# Reading a nanobody interface on a WYL domain protein

A lysine sits beside a patch of hydrophobic strand residues on the target, a WYL domain-containing protein from Geosporobacter, offering a polar partner to a nanobody's CDR3 loop. All structures here are predicted, and the effect of each mutation is computed rather than measured.

Target: MISQVLNYSIDSGLPITIIYQGKNEITKRKIKVLSWQGETIRAYCCLRKECRVFHTNGILAAVIYDKKTDAGQNQRYH

Starting nanobody: QVQLVETGGGLVQPGGSLRLSCTASGFTFSIEPMTWYRQAPGKQRELVAVINASGGRPNYTDSVRGRFTISRDNTKNMVYLQMNSLKPEDTAVYYCNVVSRDSWGQGTQVTVSS

Numbering is sequential along each chain, with no antibody scheme. The lysine, target K28, initially hydrogen bonds with binder N97 and the backbone of V98, V99 and R101. Each variant is compared with the parent sequence, the best nanobody up to that point.

## The binder loops and the target strands

What happens with R57Y, S100T and R101K, when binder R57 grazes target I2, S100 rests on target V63, and R101 meets target K28 and T69? The modelled interface deteriorates sharply. No reliable binding position emerges, so contacts cannot explain the loss.

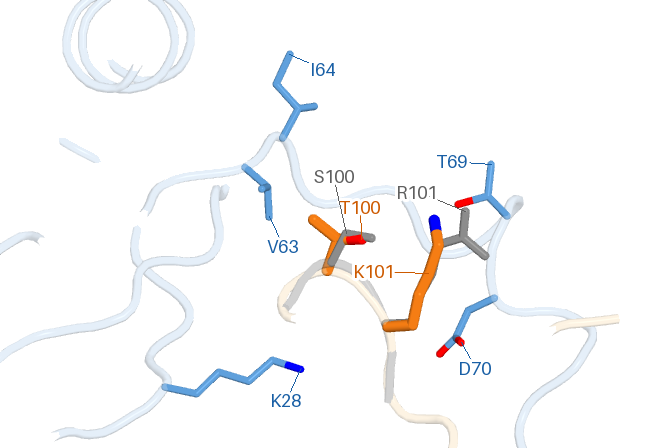
R101K and S100T are overlaid on the parent's pose near target K28, V63 and T69, with old side chains gray, new ones orange and target residues blue. Throughout, dashed lines are the polar contacts of just the one model drawn; some don't hold up in repeat predictions, and the text doesn't count them.

How do R57Y and S100T fare alongside P33H and D102A, given that binder P33 touches target A61 and V63 and D102 skims target D70? Predicted affinity is far lower, and the placement is uncertain. The mutations shared with the previous variant are suspects, but neither is tested alone.

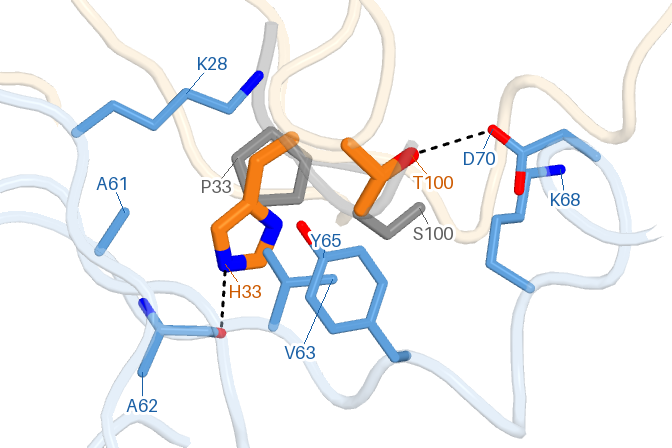
P33H and S100T appear near target A61, V63 and Y65.

Binder P33 lies against target A61 and V63, N59 against target L60, and V99 against target I19 and V63, while S103 has no steady partner. What do P33W, N59I, V99I and S103W do? This variant is predicted to bind much more tightly and becomes the parent sequence. In a shifted pose, W33 and I99 keep their predecessors' partners, I59 adds target I26, and W103 reaches target Q75. The framework also gains contacts with target N24, I26 and T27, although binder V50 leaves target L60 and S100 leaves target V63. Larger or more hydrophobic side chains plausibly cover the strands better, but no single mutation can take the credit.

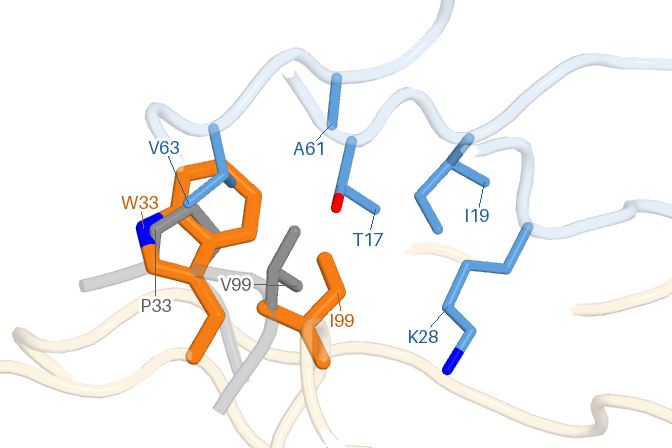
V99I and P33W are shown with target I19, K28, A61 and V63.

## CDR2 and CDR3 across the hydrophobic patch

What follows from I59N and W103S, which replace the residues touching target I26 and L60, and target Q75, respectively? The pair is computed to be strongly unfavorable and yields no dependable pose. At least one of those nonpolar side chains appears to matter.

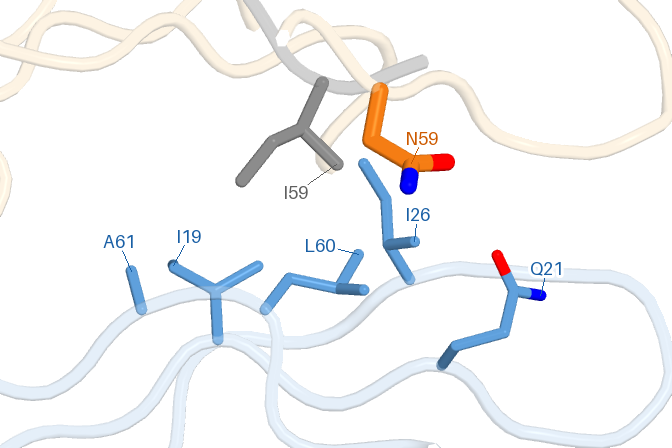
I59N is shown beside target I19, I26 and L60.

Suppose I59N comes with I31S, I99V and R101K. Binder I31 has no lasting contact, I99 sits on target I19 and V63, and R101 now hydrogen bonds to target T69 and forms a salt bridge with D70. Which way does the prediction move? Predicted affinity falls steeply. With the binding position unresolved, the cause stays open.

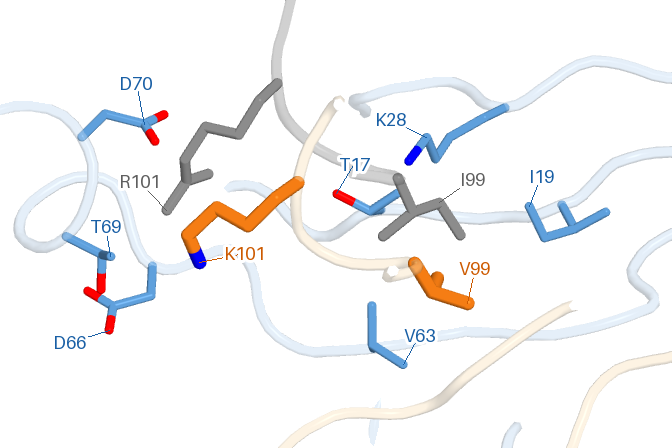
R101K and I99V appear with target I19, V63, T69 and D70.

What about G26S, I99L and R101Q, where binder G26 has no steady contact, I99 covers target I19 and V63, and R101 engages target T69 and D70? Binding is predicted to be much weaker. Yet L99 retains those contacts and adds packing against target T17 and K28, while Q101 meets target K28, D66 and T69. The salt bridge goes, as do the contacts of binder T61 with target I26 and S100 with target T17. Leucine's different branching may fit less well, though it is not isolated here.

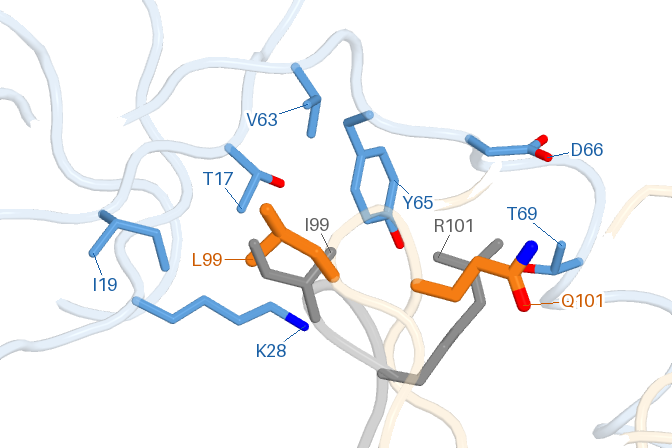
I99L and R101Q are drawn among target T17, I19, K28, D66 and T69.

How do I59N and I99V behave with no other changes, replacing the isoleucines on target I26 and L60 and on target I19 and V63? The modelled interface deteriorates greatly and has no settled arrangement. Binder W33 and W103 are apparently insufficient without at least one of these isoleucines.

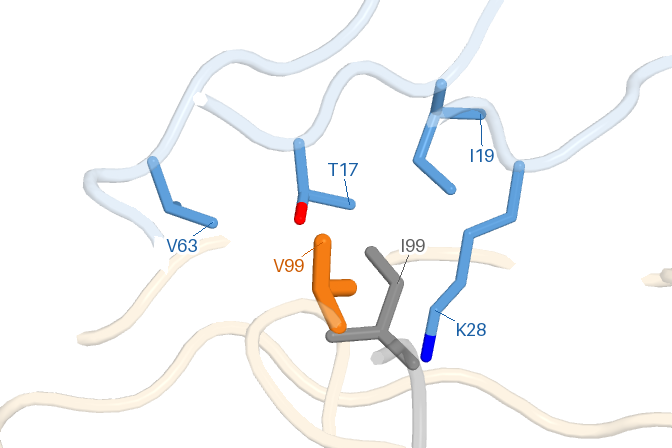
I99V is shown against target T17, I19, K28 and V63.

Consider W33P, I99A, R101G and W103S, whose original side chains contact target A61 and V63, I19 and V63, T69 and D70, and Q75, respectively. What results? Predicted affinity is far lower, and the nanobody cannot be placed reliably. Every replacement is smaller, so lost contact surface is a reasonable guess.

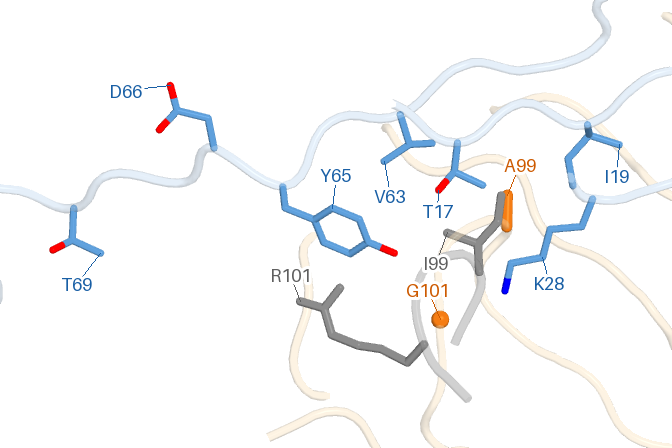
I99A and R101G appear near target I19, K28, V63 and T69.

What if binder I99 stays while W33P, I59N, R101Y and W103S alter the contacts with target A61 and V63, I26 and L60, T69 and D70, and Q75? The combination is computed to be highly unfavorable. The pose moves: P33 still meets target A61 and V63, N59 keeps only target L60, and Y101 and S103 find no stable partners. New framework hydrogen bonds to target Q21 and N24 seemingly cannot offset the losses.

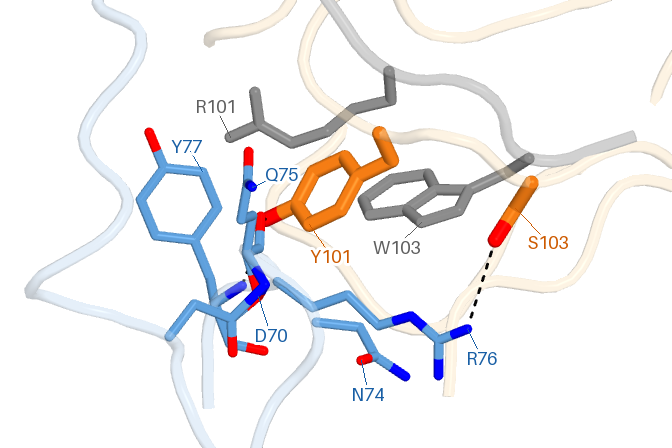
R101Y and W103S are shown near target D70 and Q75, with the parent overlaid on the new pose.

## CDR3 around the target lysine

Binder G26 lacks a steady contact, V50 touches target I19, S100 hydrogen bonds to target T17, and R101 pairs with target D70. What do G26D, V50I, S100D and R101L bring? The variant is predicted to bind far more weakly, with no trustworthy pose. Making CDR3 more negative near target D66 and D70 might contribute.

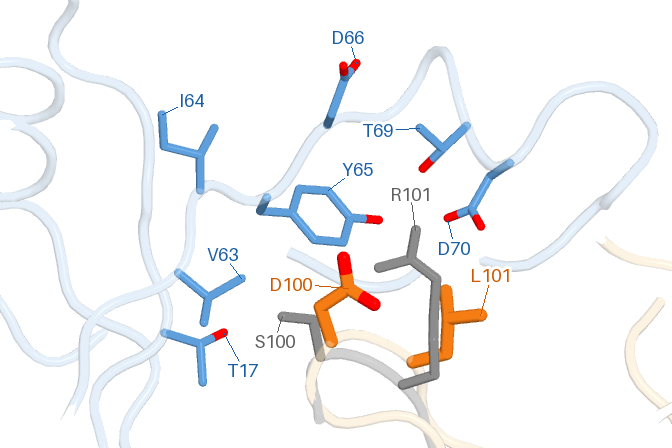
R101L and S100D are overlaid on the parent's pose near target T17, D66 and D70.

How does the site respond to W33L, I99W, R101I and D102F, when binder W33 and I99 share target V63, and R101 and D102 form salt bridges with target D70 and K28, respectively? The modelled interface deteriorates severely, leaving its geometry uncertain. Tryptophan may be too bulky at position 99, although the other mutations could also be responsible.

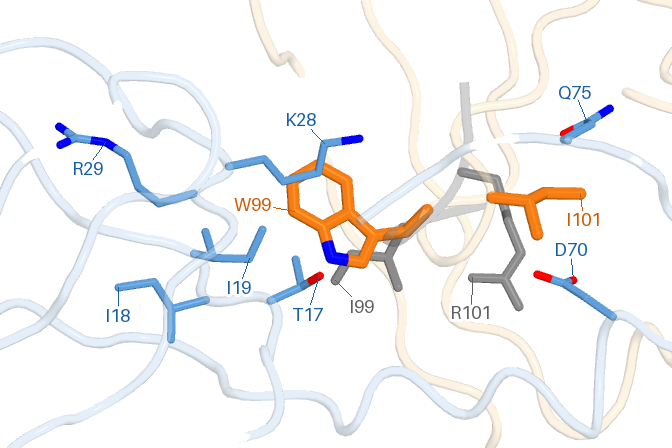
I99W and R101I are overlaid on the parent's pose beside target I19, K28 and D70.

What is the effect of I99Y and W103E, at positions resting on target I19 and V63 and on target Q75? Predicted affinity drops a long way, and no clear pose forms. An aromatic ring could crowd the strand surface at 99, or glutamate could be a poor substitute for tryptophan at 103.

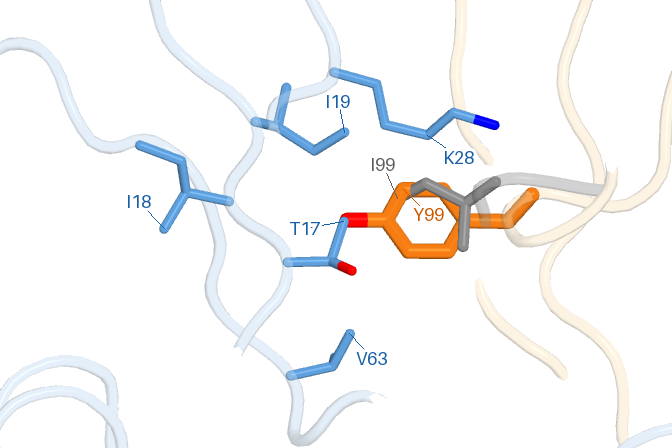
I99Y appears with target T17, I19, K28 and V63.

Where do I99Q and D102W lead, replacing the isoleucine over target I19 and V63 and the aspartate paired with target K28? They are computed to be very unfavorable, with no convincing placement. A polar amide on a hydrophobic patch and the loss of an acid beside the lysine are both plausible costs.

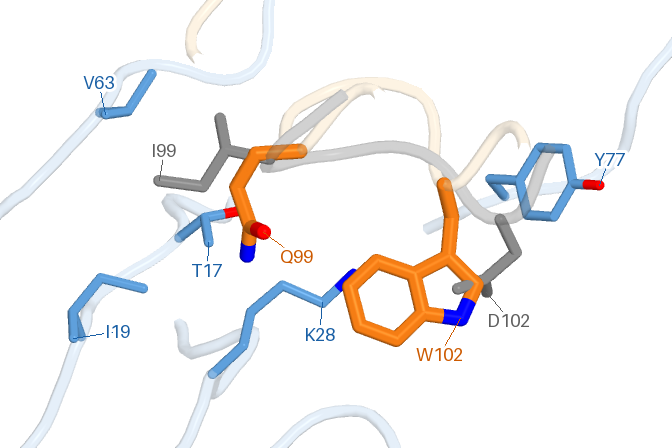
I99Q and D102W are overlaid on the parent's pose near target I19, K28 and V63.

What comes of I31S, S100H and D102E, given that binder I31 has no steady partner, S100 hydrogen bonds to target T17, and D102 pairs with target K28? The modelled interface improves, and this becomes the parent sequence. H100 keeps the bond to target T17, lies against target V63 and Y65, and hydrogen bonds to the backbone of target I64. S31 remains unengaged and E102 only brushes target K28, so histidine's greater reach is the likeliest explanation, though unproven. Elsewhere, binder I59 gains target I19, I99 gains target T17, and D62 bonds to target Q21.

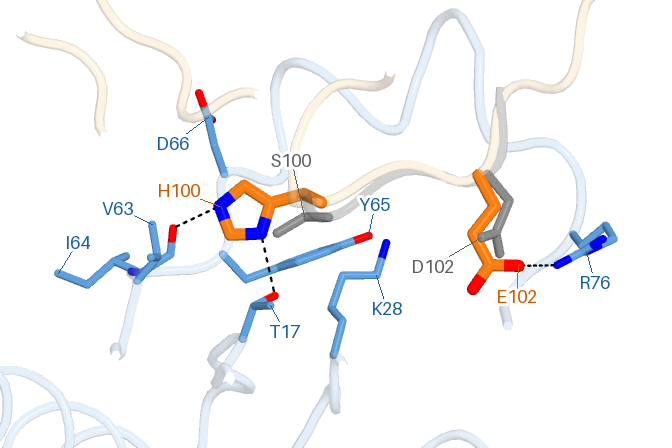
S100H and D102E are shown with target T17, K28, V63, I64 and Y65.

## From the strands to the target helix

Binder I59 now spans target I19, I26 and L60, I99 covers target T17, I19 and V63, and R101 engages target K28, T69 and D70. How do I59N, I99V and R101G fare? Binding is predicted to be much weaker, and the pose is unresolved. H100 apparently cannot compensate for these changes.

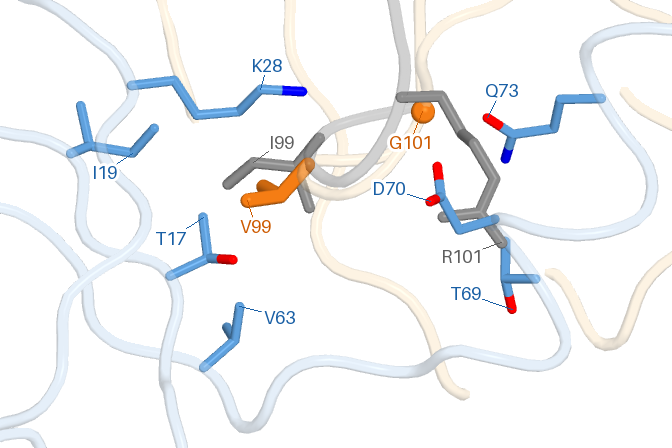
I99V and R101G appear among target I19, K28, V63 and D70.

What happens to those same contacts with I59N, I99T and R101N? Predicted affinity is again far lower, without a reliable structure. Polar side chains at 59 and 99 probably match the hydrophobic strands poorly, even though threonine branches as isoleucine does.

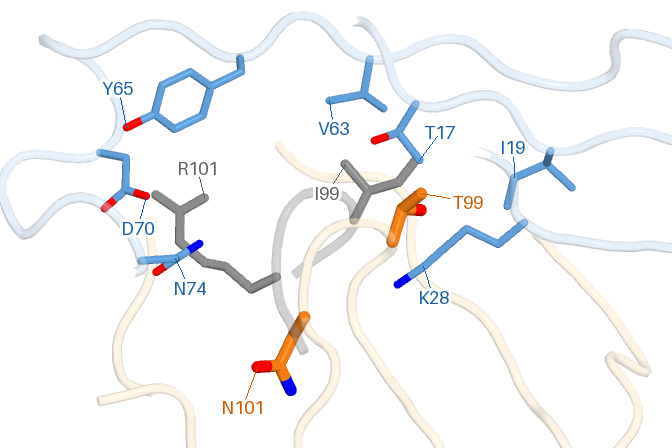
I99T and R101N are drawn near target T17, I19, V63 and D70.

What do I59N, H100S and W103S do, when binder I59 covers the strand patch, H100 meets target T17 and V63 through Y65, and W103 now touches target Q73? The modelled interface deteriorates markedly. In a shifted pose, N59 holds only target L60, S100 just skims target V63 and D66, and S103 has no stable contact. Thinner packing from both loops probably accounts for the loss.

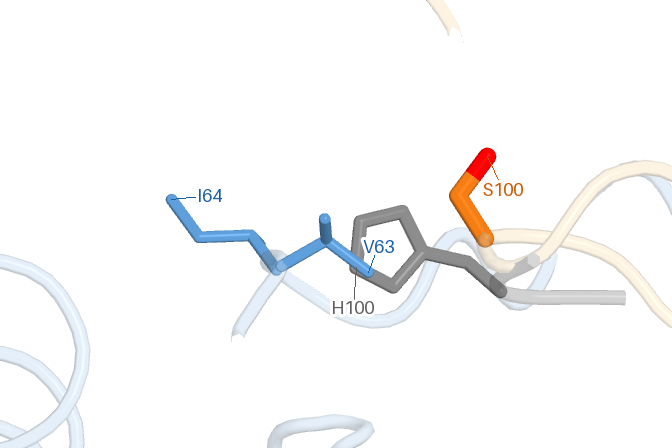
H100S is shown by target V63 and I64, with the parent overlaid on the new pose.

Binder E32 sits near the like charge of target D66, I59 contacts target I19, I26 and L60, V98 grazes target K28, and W103 touches target Q73. What is predicted for E32H, I59T, V98T and W103R? The set is computed to be strongly unfavorable. The pose shifts, H32 has no steady partner, and T98 and R103 keep their predecessors' contacts. T59 retains only target L60, while binder W33, V50 and T61 lose target V63, I19 and I26, respectively. Lost packing seems to outweigh any relief of charge repulsion.

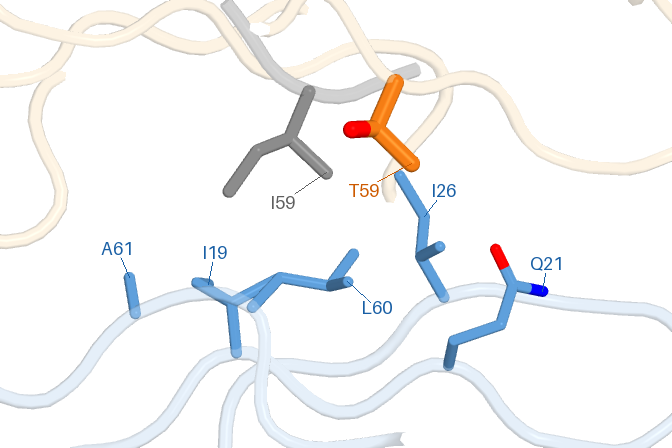
I59T appears beside target I19, I26 and L60.

How do P58A and R101W turn out, when binder P58 has no steady contact and R101 hydrogen bonds to target K28 and T69 and forms a salt bridge with target D70? Predicted affinity is higher, and both mutations are kept. W101 preserves the backbone bond to target K28 and rests against target T69, to which binder E32 now hydrogen bonds. The salt bridge is gone, as is the bond from binder D62 to target Q21. The new contacts around target T69 may repay those losses, though A58 could also help by altering CDR2.

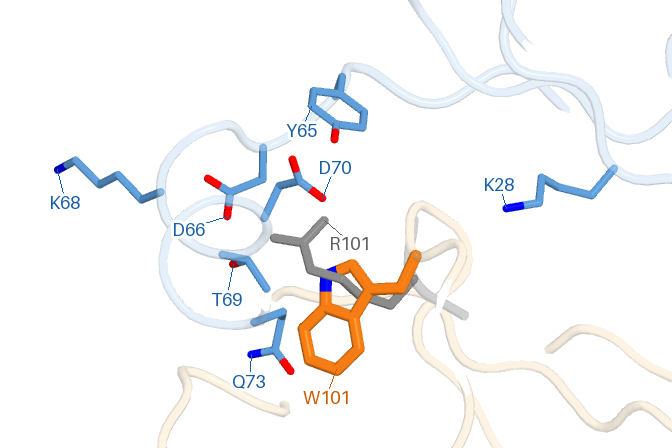
R101W is shown with target K28, T69 and D70.

## The whole interface

This last variant is the best overall and is predicted to bind far more tightly than the starting nanobody, with a confidently modelled interface. It carries I31S, P33W, P58A, N59I, V99I, S100H, R101W, D102E and S103W.

Final nanobody: QVQLVETGGGLVQPGGSLRLSCTASGFTFSSEWMTWYRQAPGKQRELVAVINASGGRAIYTDSVRGRFTISRDNTKNMVYLQMNSLKPEDTAVYYCNVIHWEWWGQGTQVTVSS

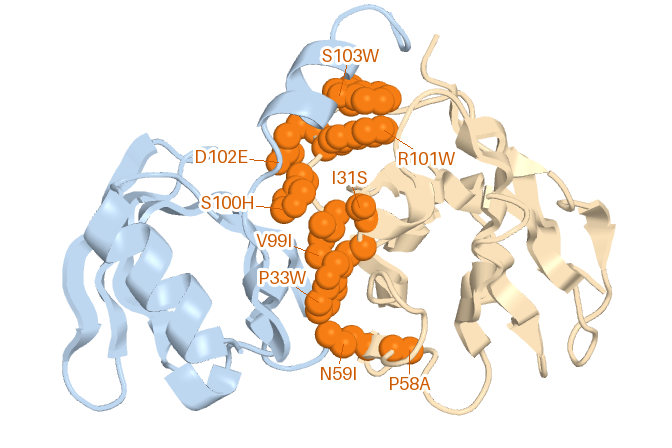
The final complex shows the target in pale blue and the binder in pale orange, with side chains that differ from the start as orange spheres.

The predictions favor hydrophobic cover over the target strands: binder I59 on target I19, I26 and L60, binder I99 on target T17 and I19, and binder W33 on target A61 and V63, supported by binder L47, V50 and T61. Around this core, they favor histidine at 100, which both packs and hydrogen bonds, and accommodate tryptophan at 101 against target T69, so a salt bridge to target D70 is dispensable. Target K28 is met by the backbone of binder residues 99 and 101 and by an acid at 102, with E102 forming a salt bridge in the final model.

The predictions argue against polar side chains at binder position 59, any of the tested departures from isoleucine at 99, nonpolar residues at 102, and giving up tryptophan at 33 or 103. Because the mutations always come in groups, these preferences are inferred from combinations, and the most consistent is for isoleucine at both 59 and 99.